The target is peptide deformylase from Desulfurella: MIEIVKFPDKLLKKQSLDVDSINNEILSIADKLTFVLDYYNHCVGIAAVQIGYLTRIVAVDVSKTKNKNHGRIIMINPAILEKSLDGIVTKEGCLSIPDYLAYVSRPKKITVGYIDLNGKKQTLEAKRFEAVVIQHEIDHLDGILFIDKIASTDCLIDRI

The starting design is a 68-residue minibinder: QHMSAETREQIKEAVDFLDELAALGLAQDNPAYDEAYTLLNKLVVEEQMKGNESEISPEALQFFDADE

Folding the sequences together gives this model.
């Protein structure tokens, strides 16, 4: 079983490093992220730092929800190229913070650039819930947790 | 019981509309879909913050309930 790094572990606050080449180590990390997505029924996103690797890789798959989506996406070196001025507030949670949920406002539409597992540059427009998930995972790569983005402690709730 | 009958009906109507548009292939780049989604999200978040999450239909929660 892959161990999930849990808040308040300081690893979660560190900046993840760019991937310079797609080698067997990178492919192994991507496989582990895919395993996490499959192992946890409610998980729709995971960043490499959450499994102990300070490497700019995330995996996203919101197909477990009713949302329009692009299926399972492995993103290497993802970057937000554009984001809407309009926001959406959703209830966020993650495997690294099992005790809490929070209401967080995020841009409701983004354009994200990334490298896929074949080394090809990709551009993707994500909306609504998929956009929220991608932004949540990219924040992990920058050492930002969803609880860092709440407007007040009133937005933080206990997960039962 | 904290959720009003009016709010419960609004949520059902928004879910039904979103599902209908998706079934017709009209969920992509459709302002009507975007408006209904925004309304549904607003209603769900408001009821969750009032402590009424157990009263929200599973059909509505399937848009929002997952771990990132």

The binder's C-terminal tail reaches into a pocket bordered by target H42, V44, E92, G93, V133 and H136. Its second helix lies across target R128, I88, V89, K91 and Y103, and its third helix meets the target loop carrying K66 and N67.

All structures here are computed, and every effect on binding is a judgment from a predicted interface, with nothing measured. Each mutant is compared with the parent sequence, meaning the best design so far. Replacements are always in the binder, and target residues are marked as such.

Q: E68 ends the tail, against target E92, V133 and H136. What does E68M do?

A: Predicted affinity is higher, and E68M enters the parent sequence. Methionine keeps the backbone-to-backbone hydrogen bond with target G93 and adds contact with target F129 and V132. It probably suits this largely nonpolar spot while removing a negative charge next to target E92.

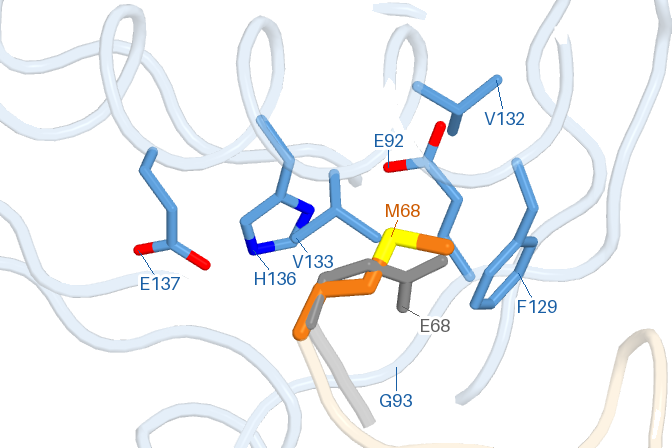
E68M among target E92, F129, V132 and H136, with the old side chain gray, the new one orange and target residues blue. Dashes in these pictures mark polar contacts in a single prediction; the discussion ignores those that don't recur across predictions.

Q: N41 touches target I88 and hydrogen-bonds to the target V89 backbone, while Q48 rests on target K91 and Y103. How does N41Q+Q48Y fare?

A: The modelled interaction gets much weaker, and the binder cannot be placed reliably. The larger side chains may crowd the face of helix 2, but this mutant cannot separate their effects.

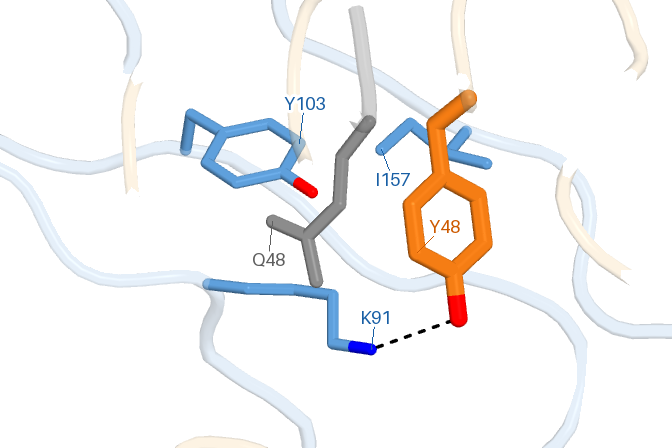
Q48Y near target K91, Y103 and I157.

Q: Y37 lies against target I88 and R128 and bonds to the target F129 backbone; F63 leans on target K66. What follows from Y37V+F63D?

A: The calculation strongly disfavors the pair and finds no dependable binding position. Removing aromatic rings from both helix 2 and helix 3 plausibly takes away too much packing surface.

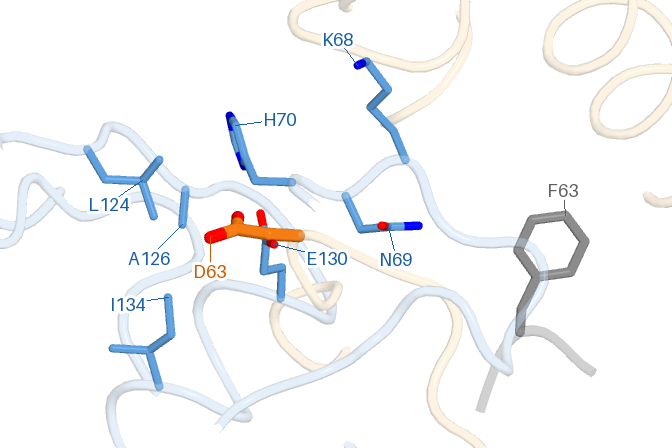
F63D laid onto the parent's pose, with target K68, N69, H70 and E130.

Q: What happens with N41Q alone, where asparagine meets target I88 and V89?

A: Predicted affinity is lower. Glutamine makes the same contacts, so they do not explain the loss; its extra methylene may fit less comfortably. The steeper fall with N41Q+Q48Y suggests that tyrosine adds harm in that pair.

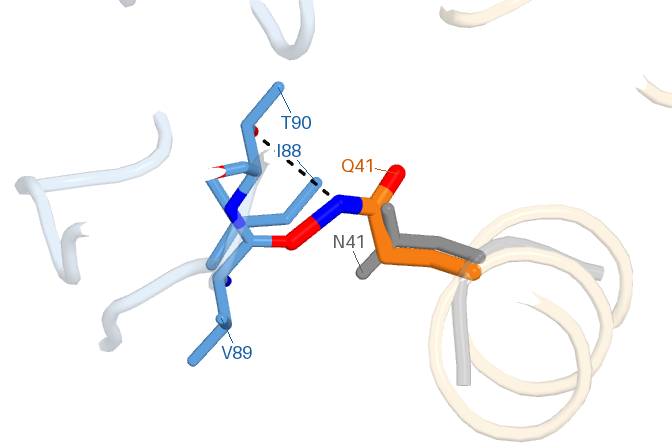
N41Q beside target I88, V89 and T90.

Q: Y33 and Y37 both rest against target R128. What is the effect of Y33D+Y37A?

A: The pair is predicted to be harmful. D33 forms salt bridges with target K68 and R128, but A37 no longer reaches target I88 or F129, and the bridge to target K127 passes from D29 to D34. The new charge pairs apparently cannot make up for what is lost.

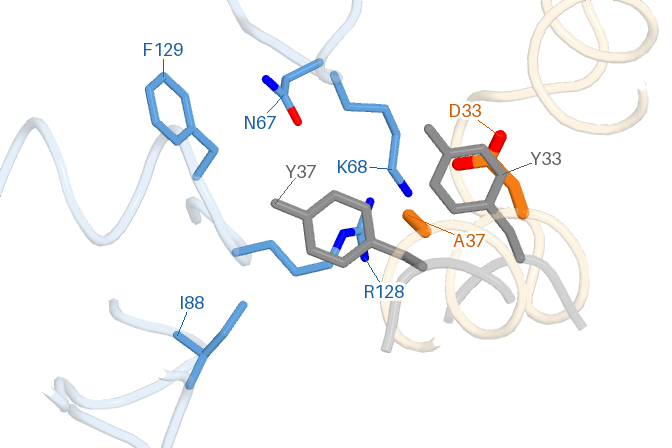
Y33D+Y37A with target K68, I88, R128 and F129.

Q: Q48 touches target K91 and Y103, and M68 reaches target V132 in the pocket. How does Q48M+M68I compare?

A: The modelled interaction gets weaker. M48 loses target K91, and I68 loses target V132. Isoleucine branches near the backbone and may lack methionine's reach, although either replacement could be responsible.

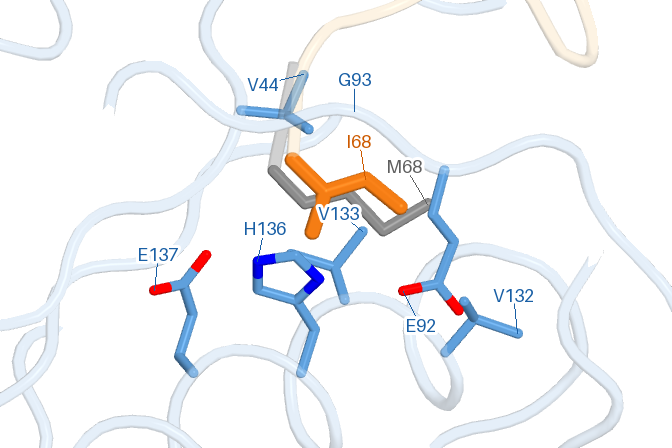
M68I among target E92, V132, V133 and H136.

Q: M49 sits on target Y103, while Q62 touches target K66 and shares a backbone hydrogen bond with it. What about M49R+Q62N?

A: The calculation favors this mutant, and both replacements join the parent sequence. R49 stays on target Y103. N62 adds contact with target T65 and a side-chain hydrogen bond to the target K66 backbone, while Y37 bonds to target N67. The shorter amide may fit this loop better, though neither replacement is tested alone.

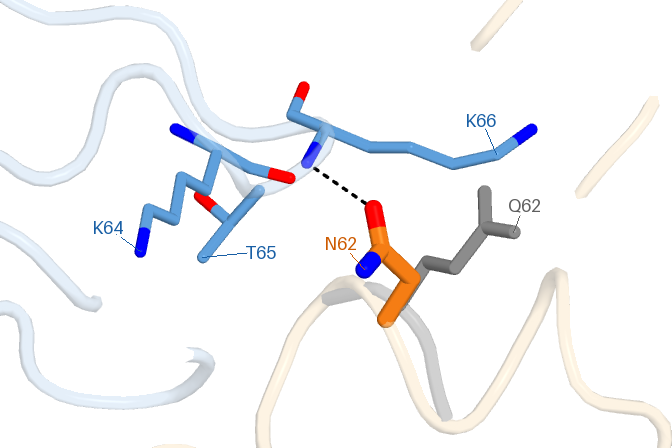
Q62N beside target K64, T65 and K66.

Q: D34 forms a salt bridge with target R128, and N41 bonds to the target V89 backbone. What does D34K+N41F do?

A: Predicted affinity is far lower, and the model offers no trustworthy arrangement of the complex. Lysine would face a like charge, and phenylalanine's bulky ring cannot supply asparagine's hydrogen bond, so both may contribute.

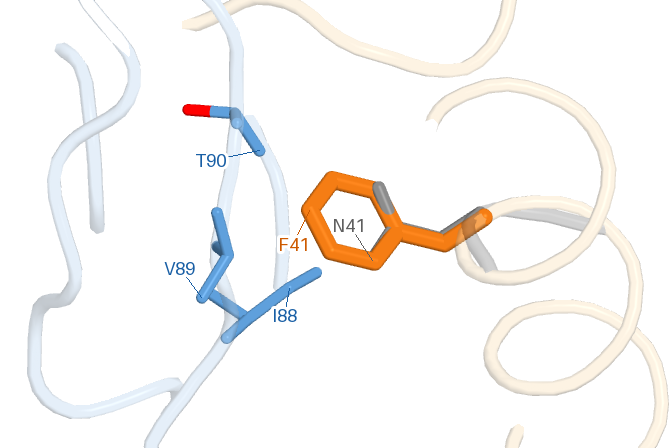
N41F laid onto the parent's pose, by target I88, V89 and T90.

Q: D29 pairs with target K127 but lies near target E125, and F63 contacts target K66 and N67. How does D29L+F63Y turn out?

A: It is predicted to be very harmful. L29 makes no lasting contact. Y63 keeps phenylalanine's partners, but neighboring N62 loses its backbone-to-backbone bond with target K66. The cost may come from a greasy side chain left without a target partner, a disturbed fit along the target loop, or both.

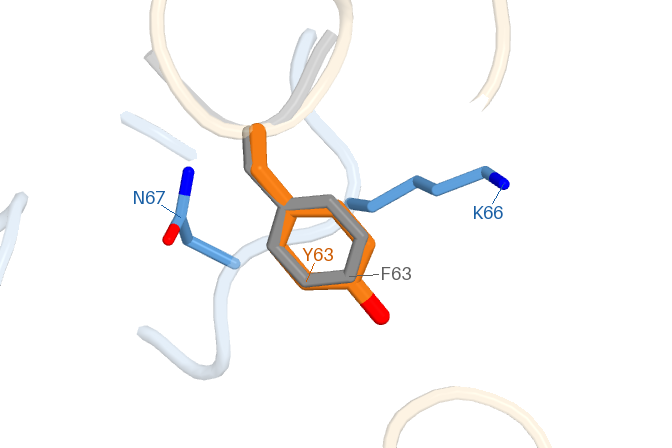
F63Y with target K66 and N67.

Q: N62 lies against target T65 and K66 and bonds to the latter's backbone, while M68 meets target F129, V132 and V133. What comes of N62M+M68I?

A: The modelled interaction gets weaker. M62 keeps the bond between the two backbones but has no amide to make the side-chain one, and it leaves target T65. I68 again falls short of target V132. Either loss could account for the result.

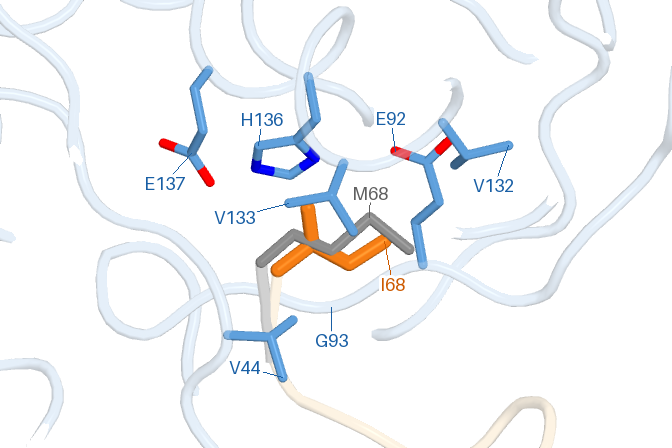
M68I in the pocket, with target V44, E92, V132, V133 and H136.

Q: F17, in helix 1, has no consistent contact with the target. How does F17K fare?

A: It is predicted to be harmless but brings no gain, so the parent sequence stays. K17 does not engage the target either, which probably explains the tolerance.

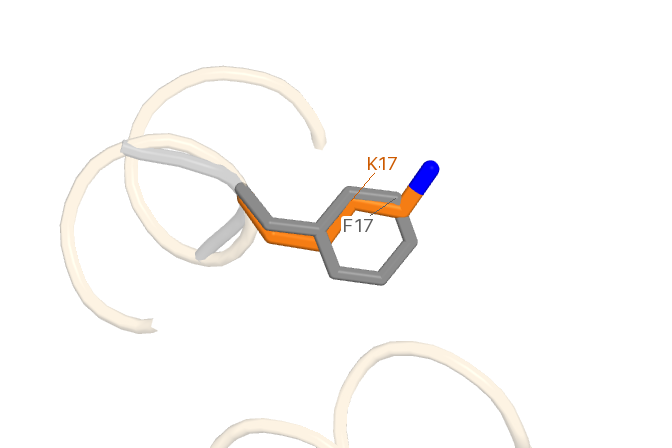
F17K, with no target residue near enough to be drawn.

Q: Y37 rests on target I88 and R128 and hydrogen-bonds to target N67 and the target F129 backbone. A66, in the tail, touches target V44 and F129. What is the effect of Y37T+A66M?

A: The calculation strongly disfavors it. T37 only grazes target N67, while M66 keeps alanine's partners and adds target H42 and T65. Polar contacts around helix 2 also rearrange: D34 gains a salt bridge with target K68, and D29 loses its own with target K127. The helix may shift without its tyrosine, though the larger residue in the tail could also be at fault.

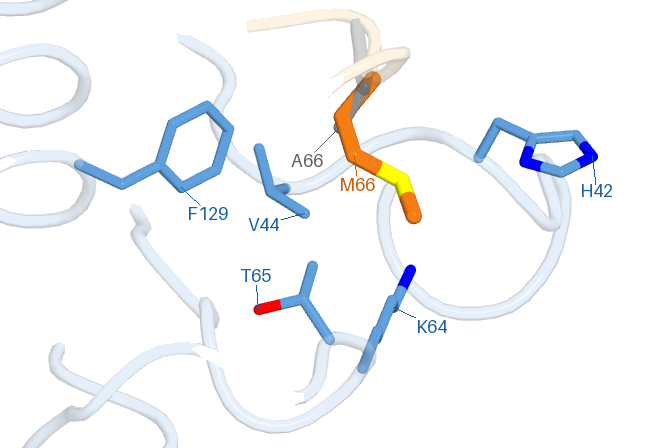
A66M among target H42, V44, T65 and F129.

Q: A27 bonds through its backbone to target R128, and D29, in the same loop, pairs with target K127 near target E125. What does A27E+D29K do?

A: Predicted affinity is about the same, and the parent sequence is kept. E27 rests on target K68, and K29 merely brushes target K127. Losing the salt bridge may be offset by removing the repulsion from target E125, or by the new contact. This suggests that the missing bridge alone does not explain the steep fall with D29L+F63Y.

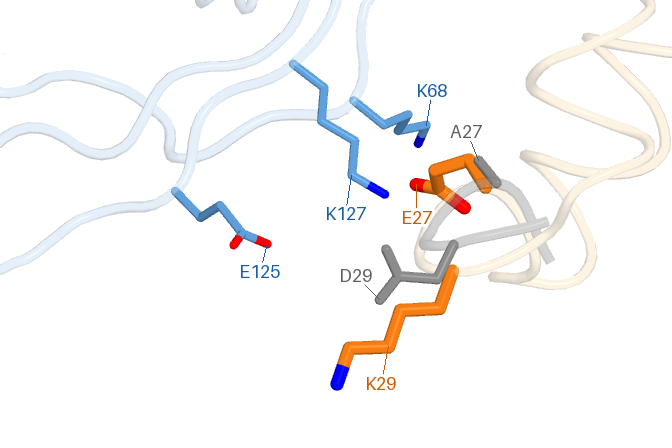
A27E+D29K near target K68, E125 and K127.

Q: Neither A14 in helix 1 nor A32 in helix 2 makes a lasting contact with the target. How does A14L+A32E compare?

A: The pair is predicted to be helpful, and both replacements pass into the parent sequence. Neither new side chain engages the target, so the contacts do not explain the gain. Leucine might improve packing within the binder, or glutamate might suit the positive charge of this part of the target, but both ideas are guesses.

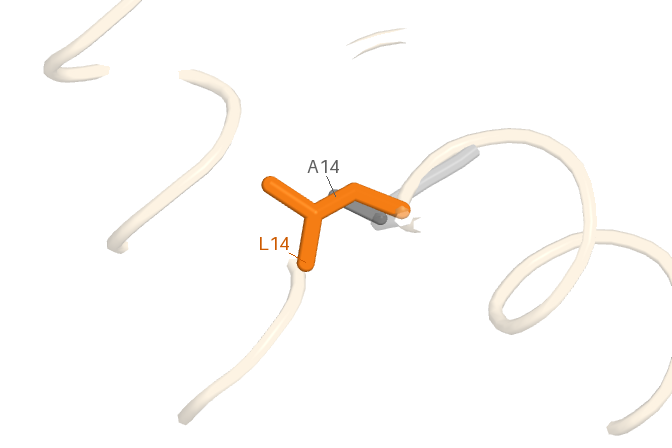
A14L, with no target residue within drawing range.

Q: Q48 now touches target K91 and hydrogen-bonds to target Y103, and M68 contacts target F129 and V132 among others. What follows from Q48R+M68I?

A: The modelled interaction gets much weaker. R48 still touches target Y103 but loses the hydrogen bond and target K91, and V45 and R49 both come off target Y103. I68 picks up target V44 while giving up target F129 and V132. Repulsion between the arginine and target K91 may add to a poorer fit in the pocket.

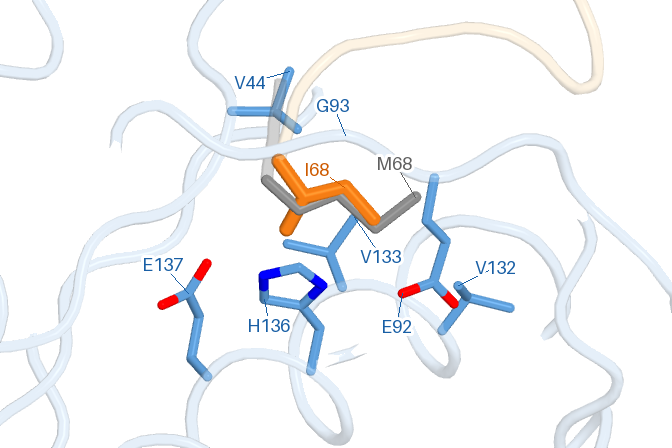
M68I with target V44, E92, G93, V133 and H136.

Q: D19 forms a salt bridge with target K66, and E53 forms one with target K91. How does D19Y+E53G turn out?

A: Predicted affinity is far lower. Y19 lies against target K66 without pairing with its charge, and G53 has no regular partner on the target. Two salt bridges disappear together, which suggests that these target lysines favor acidic partners. Glycine may also loosen the binder loop after helix 2.

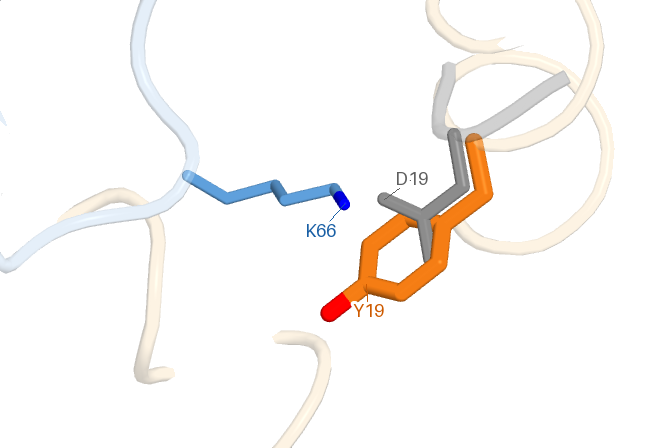
D19Y beside target K66.

Q: F63 leans on target K66. D67 forms a salt bridge with target R159 and hydrogen-bonds to the target C94 backbone. What about F63Q+D67L?

A: This mutant is strongly disfavored by the calculation. Q63 makes only glancing contacts, and neighboring N62 loses target T65 and its side-chain bond to target K66. L67 keeps the backbone bonds with target H42 and V44 and touches target G93, L95 and R159, but it cannot make aspartate's salt bridge or side-chain hydrogen bond. The hold probably loosens at both helix 3 and the tail.

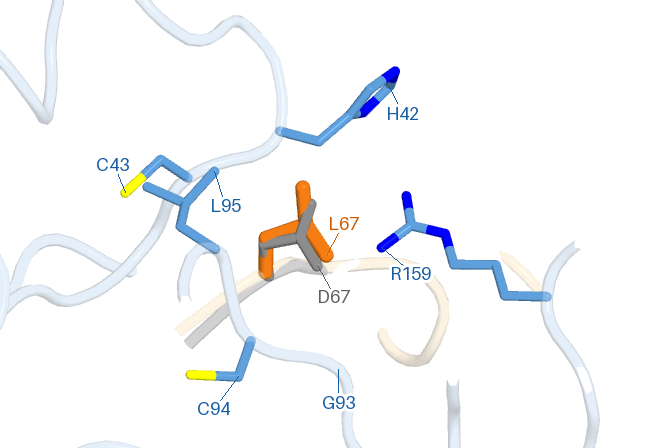
D67L among target H42, G93, C94, L95 and R159.

Q: Y37 sets its ring against target I88 and R128 and bonds to target N67 and F129, while E53 pairs with target K91. What happens with Y37F+E53D?

A: The pair is predicted to be very harmful, although both replacements are conservative. F37 keeps the ring contacts but loses both hydrogen bonds, whereas D53 still bridges to target K91. The missing hydroxyl is the likelier cause, but an effect of the shorter acid cannot be excluded.

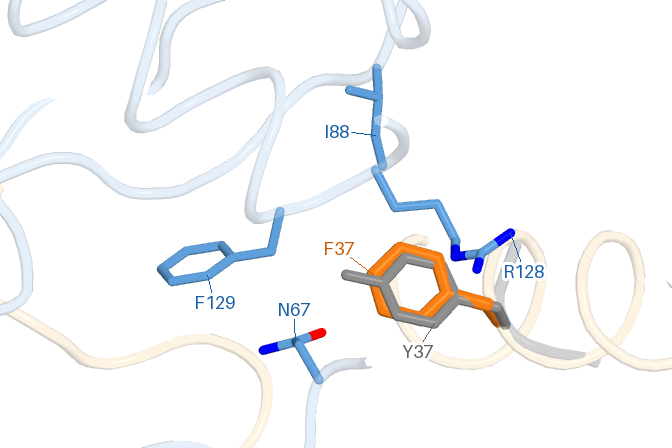
Y37F with target N67, I88, R128 and F129.

Q: M68 is surrounded by target E92, F129, V132, V133 and H136. What does M68H do?

A: The modelled interaction gets weaker. Histidine keeps most of these neighbors and the backbone bond with target G93, but it misses target V132 and loses a backbone hydrogen bond to target H136. A rigid, polar ring probably fills the pocket less well than methionine's flexible, nonpolar chain.

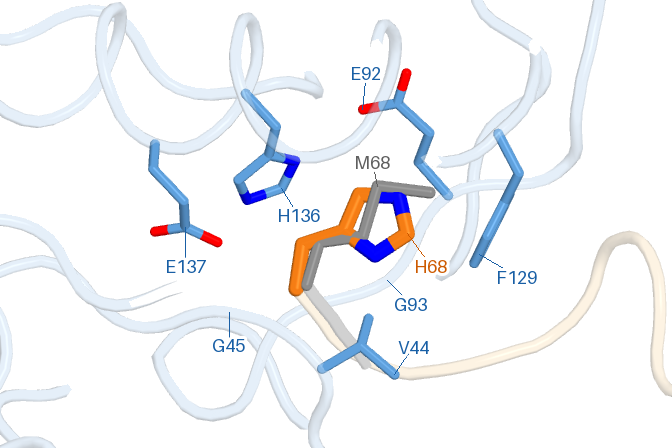
M68H among target V44, E92, G93, F129 and H136.

The best design overall carries A14L+A32E+M49R+Q62N+E68M. Its predicted affinity is far higher than that of the starting design, and its interface is modelled with confidence.

Its sequence is: QHMSAETREQIKELVDFLDELAALGLAQDNPEYDEAYTLLNKLVVEEQRKGNESEISPEALNFFDADM

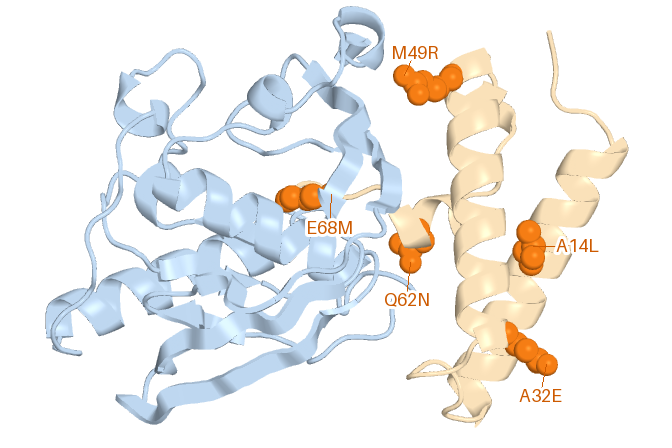
The whole final complex, with the target pale blue, the binder pale orange and the side chains that differ from the start as orange spheres.

The predictions favor a binder whose tail forms backbone hydrogen bonds with target H42, V44 and G93. At position 68 they prefer a long, unbranched, nonpolar side chain: methionine reaches target V132, which glutamate, isoleucine and histidine all miss. Beside it, they favor keeping aspartate at 67 for target R159 and the target C94 backbone.

Along the helices, the calculation favors tyrosine at 37, offering both a ring and a hydroxyl, and short amides at 41 and 62 that bond to the target backbone. It also favors glutamine at 48 against target K91 and Y103, phenylalanine at 63 against target K66, and acids at 19, 34 and 53 facing target K66, R128 and K91. Among these interface positions, only 41 and 68 are tested by single replacements, so the other preferences are inferred from pairs.

Positions 17, 27 and 29 tolerate the charged residues tried at no clear predicted cost, and changes away from the interface are worth exploring. The predictions argue against shrinking the aromatic side chains, enlarging position 41, trading hydrogen-bonding groups for nonpolar ones, and placing positive charge at 34 or 48, opposite target R128 and K91.